Student: The target is a DUF4183 domain-containing protein from Paenibacillus, possibly just one domain of it: MAISLVFPYSQAPGVGQGYYVAQDPLGTRGVVTVASTAGPVHLVITRYNAPTFEFTVPAGTTFSVSIGNVQTIGLLALGAPITGVLYYLIEA

The starting design is a 77-residue minibinder: ESIYATFTSSSSSEVIEEMLEQAKDIAKQLGIDAKVSIKLGKNKKKSKKSSDDDEDYLEIKFKDDEKGQEFWIRIYL

This is the structural model for those sequences.
């Protein structure tokens, strides 16, 4: 059974916020999607026993990544405020 | 490990160059010391005719067969 998480976000410039923390000690696997309405979004996915994935999503665009060993998912607003929706579809 | 990403382009060449640089940085962070391949793909439609006006994408793949690691990103143009 797949689990779908939805996190609408609104963050001031310079603010970082975590939205997901895996409860499994081995992490989760799934598809992380950032749908930016405004502002470039710095996506940070920390992982168990694997390198951190970081990507800056251009303002007004949608980015999706299929990735495993997910520990945390967070968003950082760099120099401009950000708004949009963070999705995480967790694969069973 | 395989990591796959997709991105909807804003048609800006500057944004595409930035995405390419970030993809290279990600491959380095993942420890992929490997072959790079670039291909031009097409979004399949019901049309029977292939042309340059189809919904194209640029796909960049970093692959390390020895470590079994792969990162690729698809940028829809």
């Amino acid at each position: 059974m797949a689990i779908s998480l939805v996190f609408p976000y609104s963050q001031a410039p310079g603010v970082g916020q975590g939205y997901y923390v895996a409860q499994d000690p081995l992490g989760t696997r799934g598809v992380v999607t950032v749908a930016s309405t405004a502002g470039p979004v710095h996506l940070v996915i920390t992982r168990y026993n694997a390198p951190t994935f970081e990507f800056t999503v251009p303002a007004g665009t949608t980015f999706s990544v299929s990735i495993g060993n997910v520990q945390t998912i967070g968003l950082l607003a760099l120099g401009a405020p950000i708004t949009g929706v963070l999705y995480y579809l967790i694969e069973a | 490990e395989s990591i796959y990403a997709t991105f909807t382009s804003s048609s800006s060449s500057e944004v595409i160059e930035e995405m390419l640089e970030q993809a290279k940085d990600i491959a380095k962070q993942l420890g992929i010391d490997a072959k790079v391949s670039i291909k031009l793909g097409k979004n399949k439609k019901k049309s029977k005719k292939s042309s340059d006006d189809d919904e194209d994408y640029l796909e960049i793949k970093f692959k390390d067969d020895e470590k079994g690691q792969e990162f690729w990103i698809r940028i829809y143009l």

How does it sit?

Tutor: Its first strand pairs with a target strand, with binder Y4, T6 and T8 making backbone hydrogen bonds to target S66, S64 and T62. Binder I3, A5 and F7 pack along that edge, and E1 forms a salt bridge with target R47. The binder's first helix covers target P51, F53, F55, T56 and P58. All structures and outcomes here are computed, and no experiment supports the binding verdicts.

Student: What happens in the first round, with Y4T and A5V?

Tutor: Computed binding goes down, so the starting design stays the parent sequence. Binder Y4 pairs with target S66, and A5 packs against target F63 and V65, but the variant cannot be placed reliably. Valine may crowd the alanine's space, though the two mutations can't be separated.

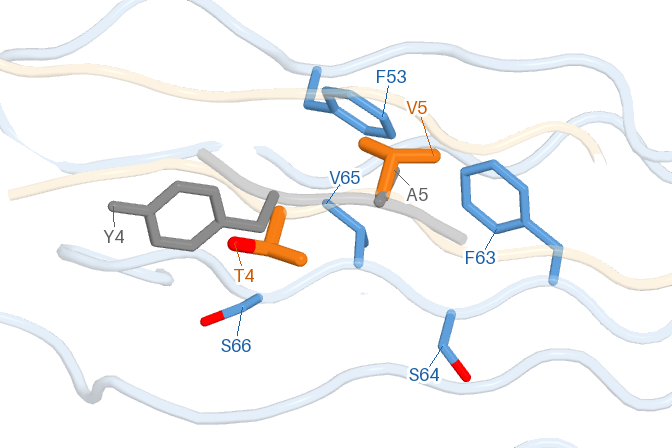
Y4T and A5V beside target F63, S64, V65 and S66, with old side chains gray, new ones orange and target residues blue. Dashes in these pictures mark polar contacts in a single prediction; the text goes by what most predictions agree on, which may be fewer bonds.

Student: What about S2R?

Tutor: Computed binding is essentially unchanged, and the parent stays. The serine only grazes target S66, and arginine merely brushes that residue and target R29.

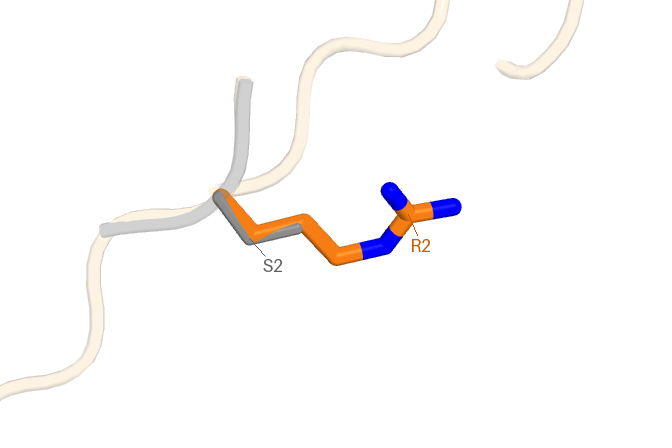
S2R, with no target residue near enough to draw.

Student: And A5F?

Tutor: It is predicted to destabilize the complex and is dropped. Alanine's methyl group rests against target F63 and V65, whereas phenylalanine yields no dependable pose. The ring probably needs more room than the paired strands allow.

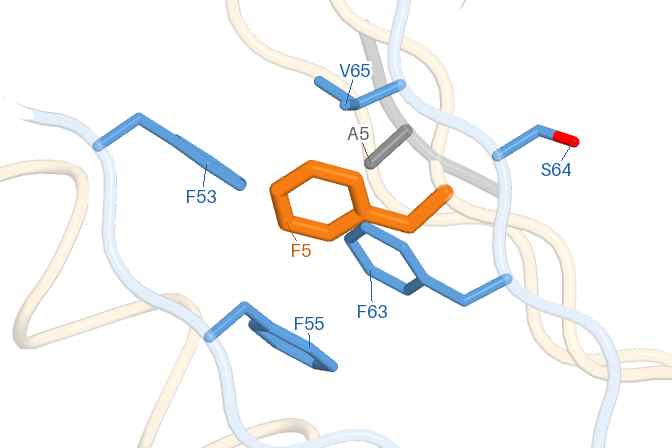
A5F amid target F53, F55, F63 and V65.

Student: How do I3L and L30I fare together?

Tutor: The modelled interaction gets weaker, so neither is kept. In the parent, binder I3 packs on target I67 and binder L30 on target P51; the variant's placement is uncertain. Both mutations preserve size but move a branch point, suggesting that shape matters at one site or both.

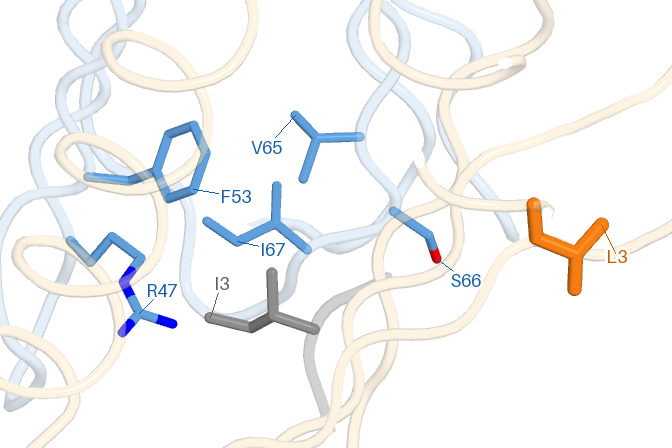
I3L near target F53, V65 and I67, with the variant laid onto the earlier design's pose.

Student: What does L30F do?

Tutor: Computed binding falls, and leucine stays. It lies against target P51 in a loop, and with phenylalanine no trustworthy pose emerges. A rigid ring may fit there less easily.

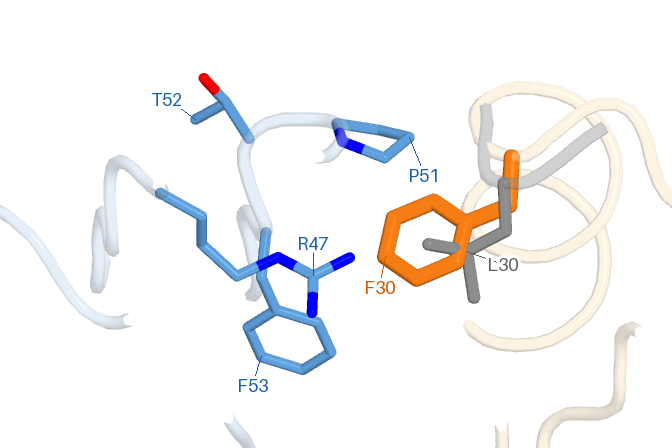
L30F beside target R47, P51, T52 and F53.

Student: And E1M, at the start of the binder?

Tutor: That is predicted to destabilize the complex, so it is discarded. The glutamate makes a salt bridge with target R47, which neutral methionine cannot do, and the binding mode becomes unclear. That charge pair may anchor the strand's end.

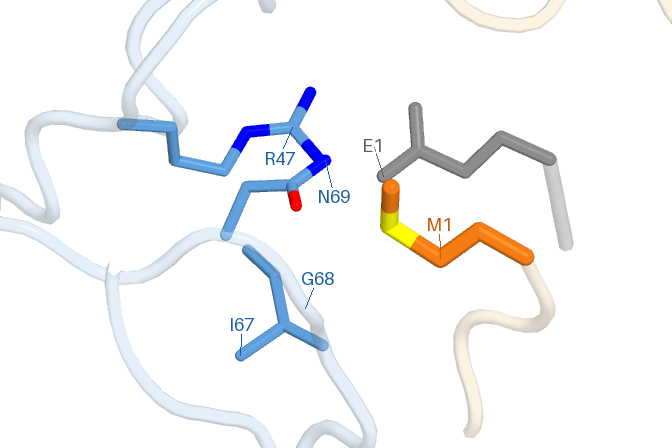
E1M near target R47, I67, G68 and N69.

Student: What comes of V36P?

Tutor: Computed binding goes up, and this becomes the parent sequence. Neither residue at this binder loop position touches the target steadily, but binder Q29 gains a hydrogen bond to the backbone of target T52. Proline might stiffen the loop and settle the nearby helix, an indirect effect that the contacts don't establish.

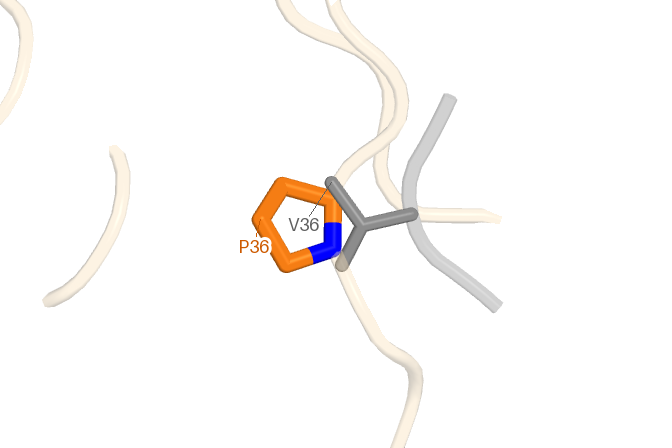
V36P, with no target residue within drawing range.

Student: On that parent, what about Y4R?

Tutor: The modelled interaction gets stronger, and R4 is carried forward. Like tyrosine, arginine pairs through its backbone with target S66 and packs against it, but it adds another hydrogen bond to that serine. This may outweigh having the like charge of target R29 nearby.

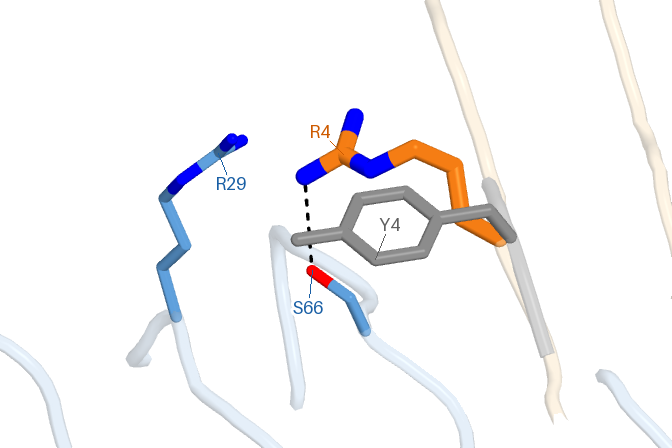
Y4R with target R29 and S66.

Student: How does L30Y turn out?

Tutor: Computed binding drops sharply, and the parent stands. Binder L30 now only skims target R47 and P51, yet tyrosine leaves the complex without a convincing pose. As with phenylalanine, the ring seems a poor fit.

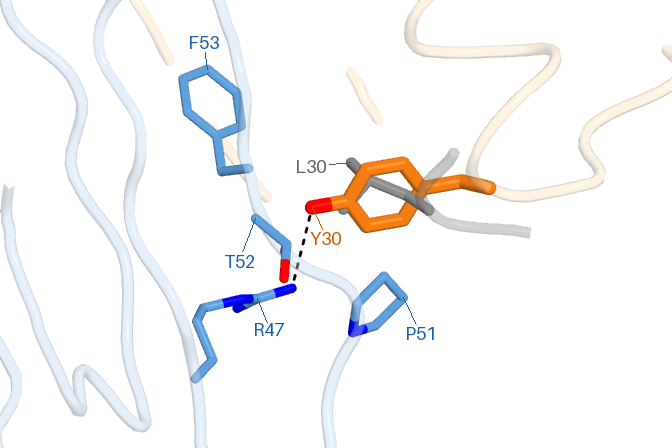
L30Y next to target R47, P51, T52 and F53.

Student: What about F7V with Q29K?

Tutor: The pair is predicted to stabilize the complex greatly, and both join the parent sequence. Binder F7 touches target P58, T61 and F63, while valine keeps only F63. Binder K29 trades glutamine's hydrogen bonds to target T52 and E54 for a salt bridge with E54, a natural partner for lysine.

Elsewhere, binder F71 now packs on target F53, binder L30 settles on target P51, and binder T8 adds a hydrogen bond to the backbone of target T62. Binder R4 stops packing on target S66, and binder I26 leaves target F55. The binder appears to reseat, but neither mutation can be credited alone.

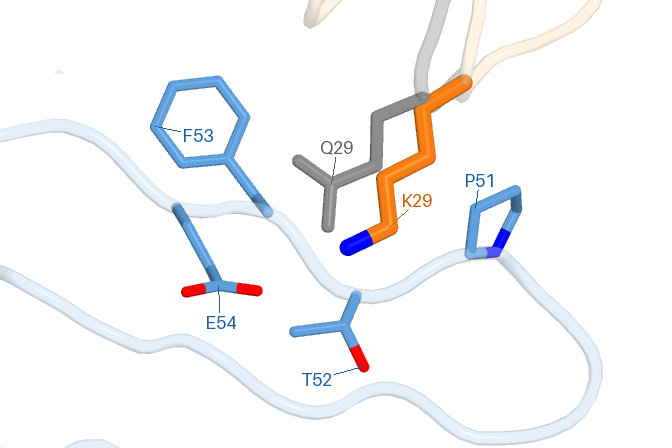
Q29K beside target P51, T52, F53 and E54.

Student: And S12K?

Tutor: The modelled interaction gets much weaker, so serine stays. Neither side chain in this binder loop makes a lasting target contact. Binder I26 regains target F55 while binder F71 loses target F53, hinting at a shifted fit, but the contacts don't say why.

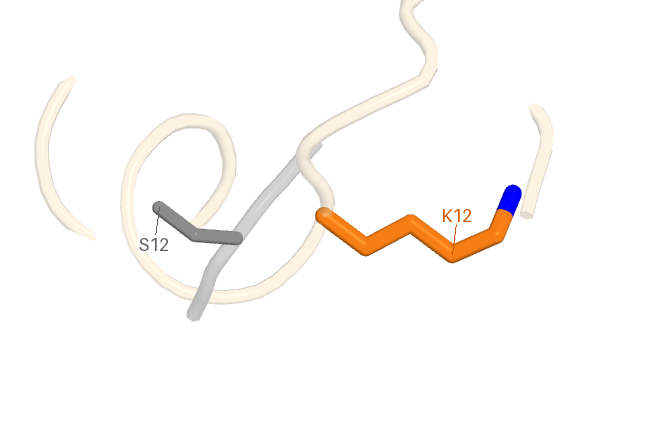
S12K, with the old binder laid onto the new pose and no target residue close enough to draw.

Student: What does I3L do by itself?

Tutor: Computed binding goes down steeply, and it is not kept. Leucine packs on target F53 and I67 just as isoleucine does, but binder F71 loses target F53. Isoleucine's branching close to the backbone suits strands and may also support the neighboring packing.

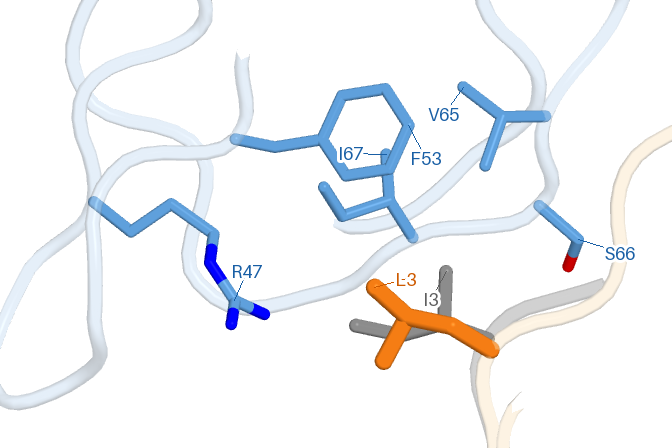
I3L among target F53, V65 and I67.

Student: And I3L combined with D25E?

Tutor: This is predicted to destabilize the complex severely, leaving the parent in place. Binder L3 again meets target F53 and I67, and binder F71 again loses its contact. Neither acid at binder helix position 25 engages the target steadily. I3L alone gives a similarly large loss, so it could account for this one.

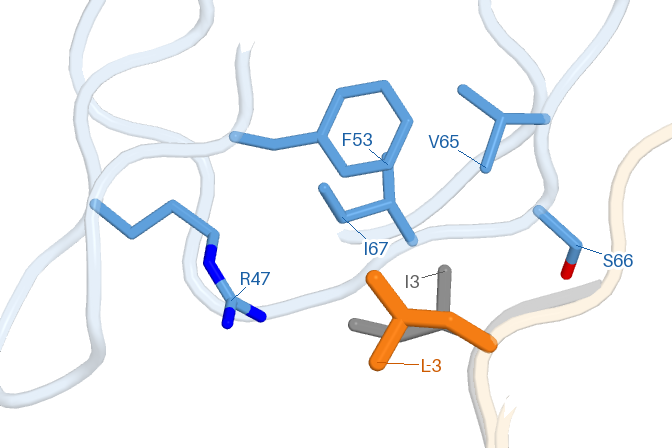
I3L from the paired mutations, near target F53, V65 and I67.

Student: What about K49S?

Tutor: The modelled interaction stays about the same, and lysine is retained. This binder loop position has no stable contact with the target before or after.

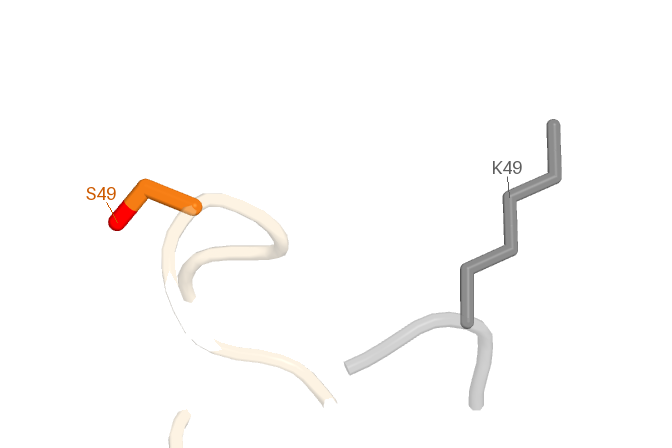
K49S, with the old binder laid onto the new pose and no target residue near enough to show.

Student: And S47K?

Tutor: Computed binding holds level, so the parent is unchanged. Neither serine nor lysine at this nearby loop position holds on to the target, so the added charge presumably finds no partner.

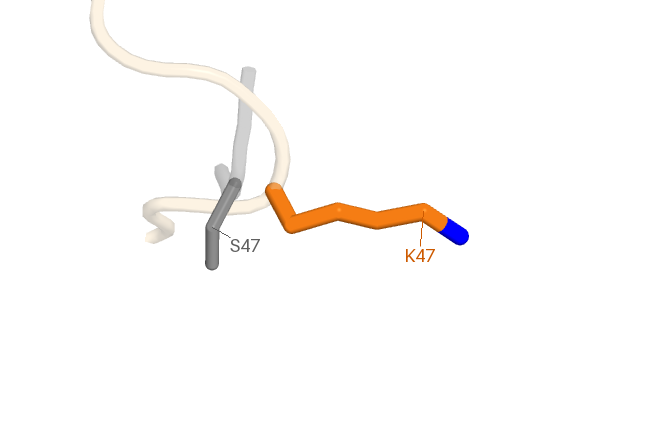
S47K, with no target residue close enough to appear.

Student: How does I73W fare?

Tutor: The modelled interaction weakens greatly, and the mutation is dropped. Binder I73, on the fourth strand, packs against target F55, while the tryptophan variant has no well-defined placement. Its double ring is probably too bulky there.

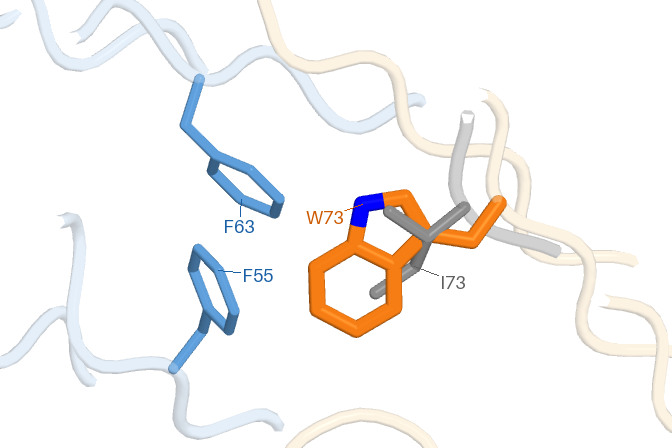
I73W beside target F55 and F63.

Student: Which design comes out best overall?

Tutor: The one carrying Y4R, F7V, Q29K and V36P, with a confidently predicted interface and computed binding far above the start: ESIRATVTSSSSSEVIEEMLEQAKDIAKKLGIDAKPSIKLGKNKKKSKKSSDDDEDYLEIKFKDDEKGQEFWIRIYL

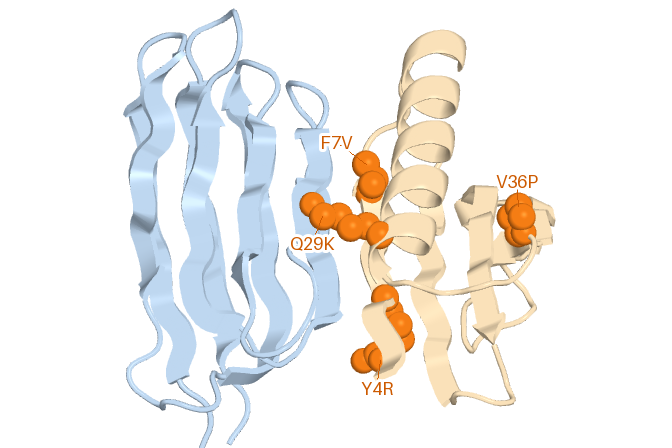
The final complex, with the target pale blue, the binder pale orange and side chains that differ from the start as orange spheres.

Student: So what does this target want from a binder?

Tutor: The predictions favor a strand that pairs with target T62, S64 and S66, with arginine at binder position 4 adding a hydrogen bond. Along that strand they favor isoleucine at 3 against target F53 and I67, and a small alanine at 5 against target F63 and V65.

Binder M19, I26, F71 and I73 provide hydrophobic cover for target F53 and F55, with V15 and L30 on the flanking prolines and Q22 bonding to the backbone of target T56. Charged partners sit at the edges: glutamate at binder position 1 for target R47, and lysine at 29 for target E54, though that lysine is only seen together with valine at 7. Away from the interface, proline is favored at binder position 36.

The predictions argue against aromatic rings at binder positions 5, 30 and 73, leucine at 3, methionine in place of the glutamate at 1, and lysine at 12.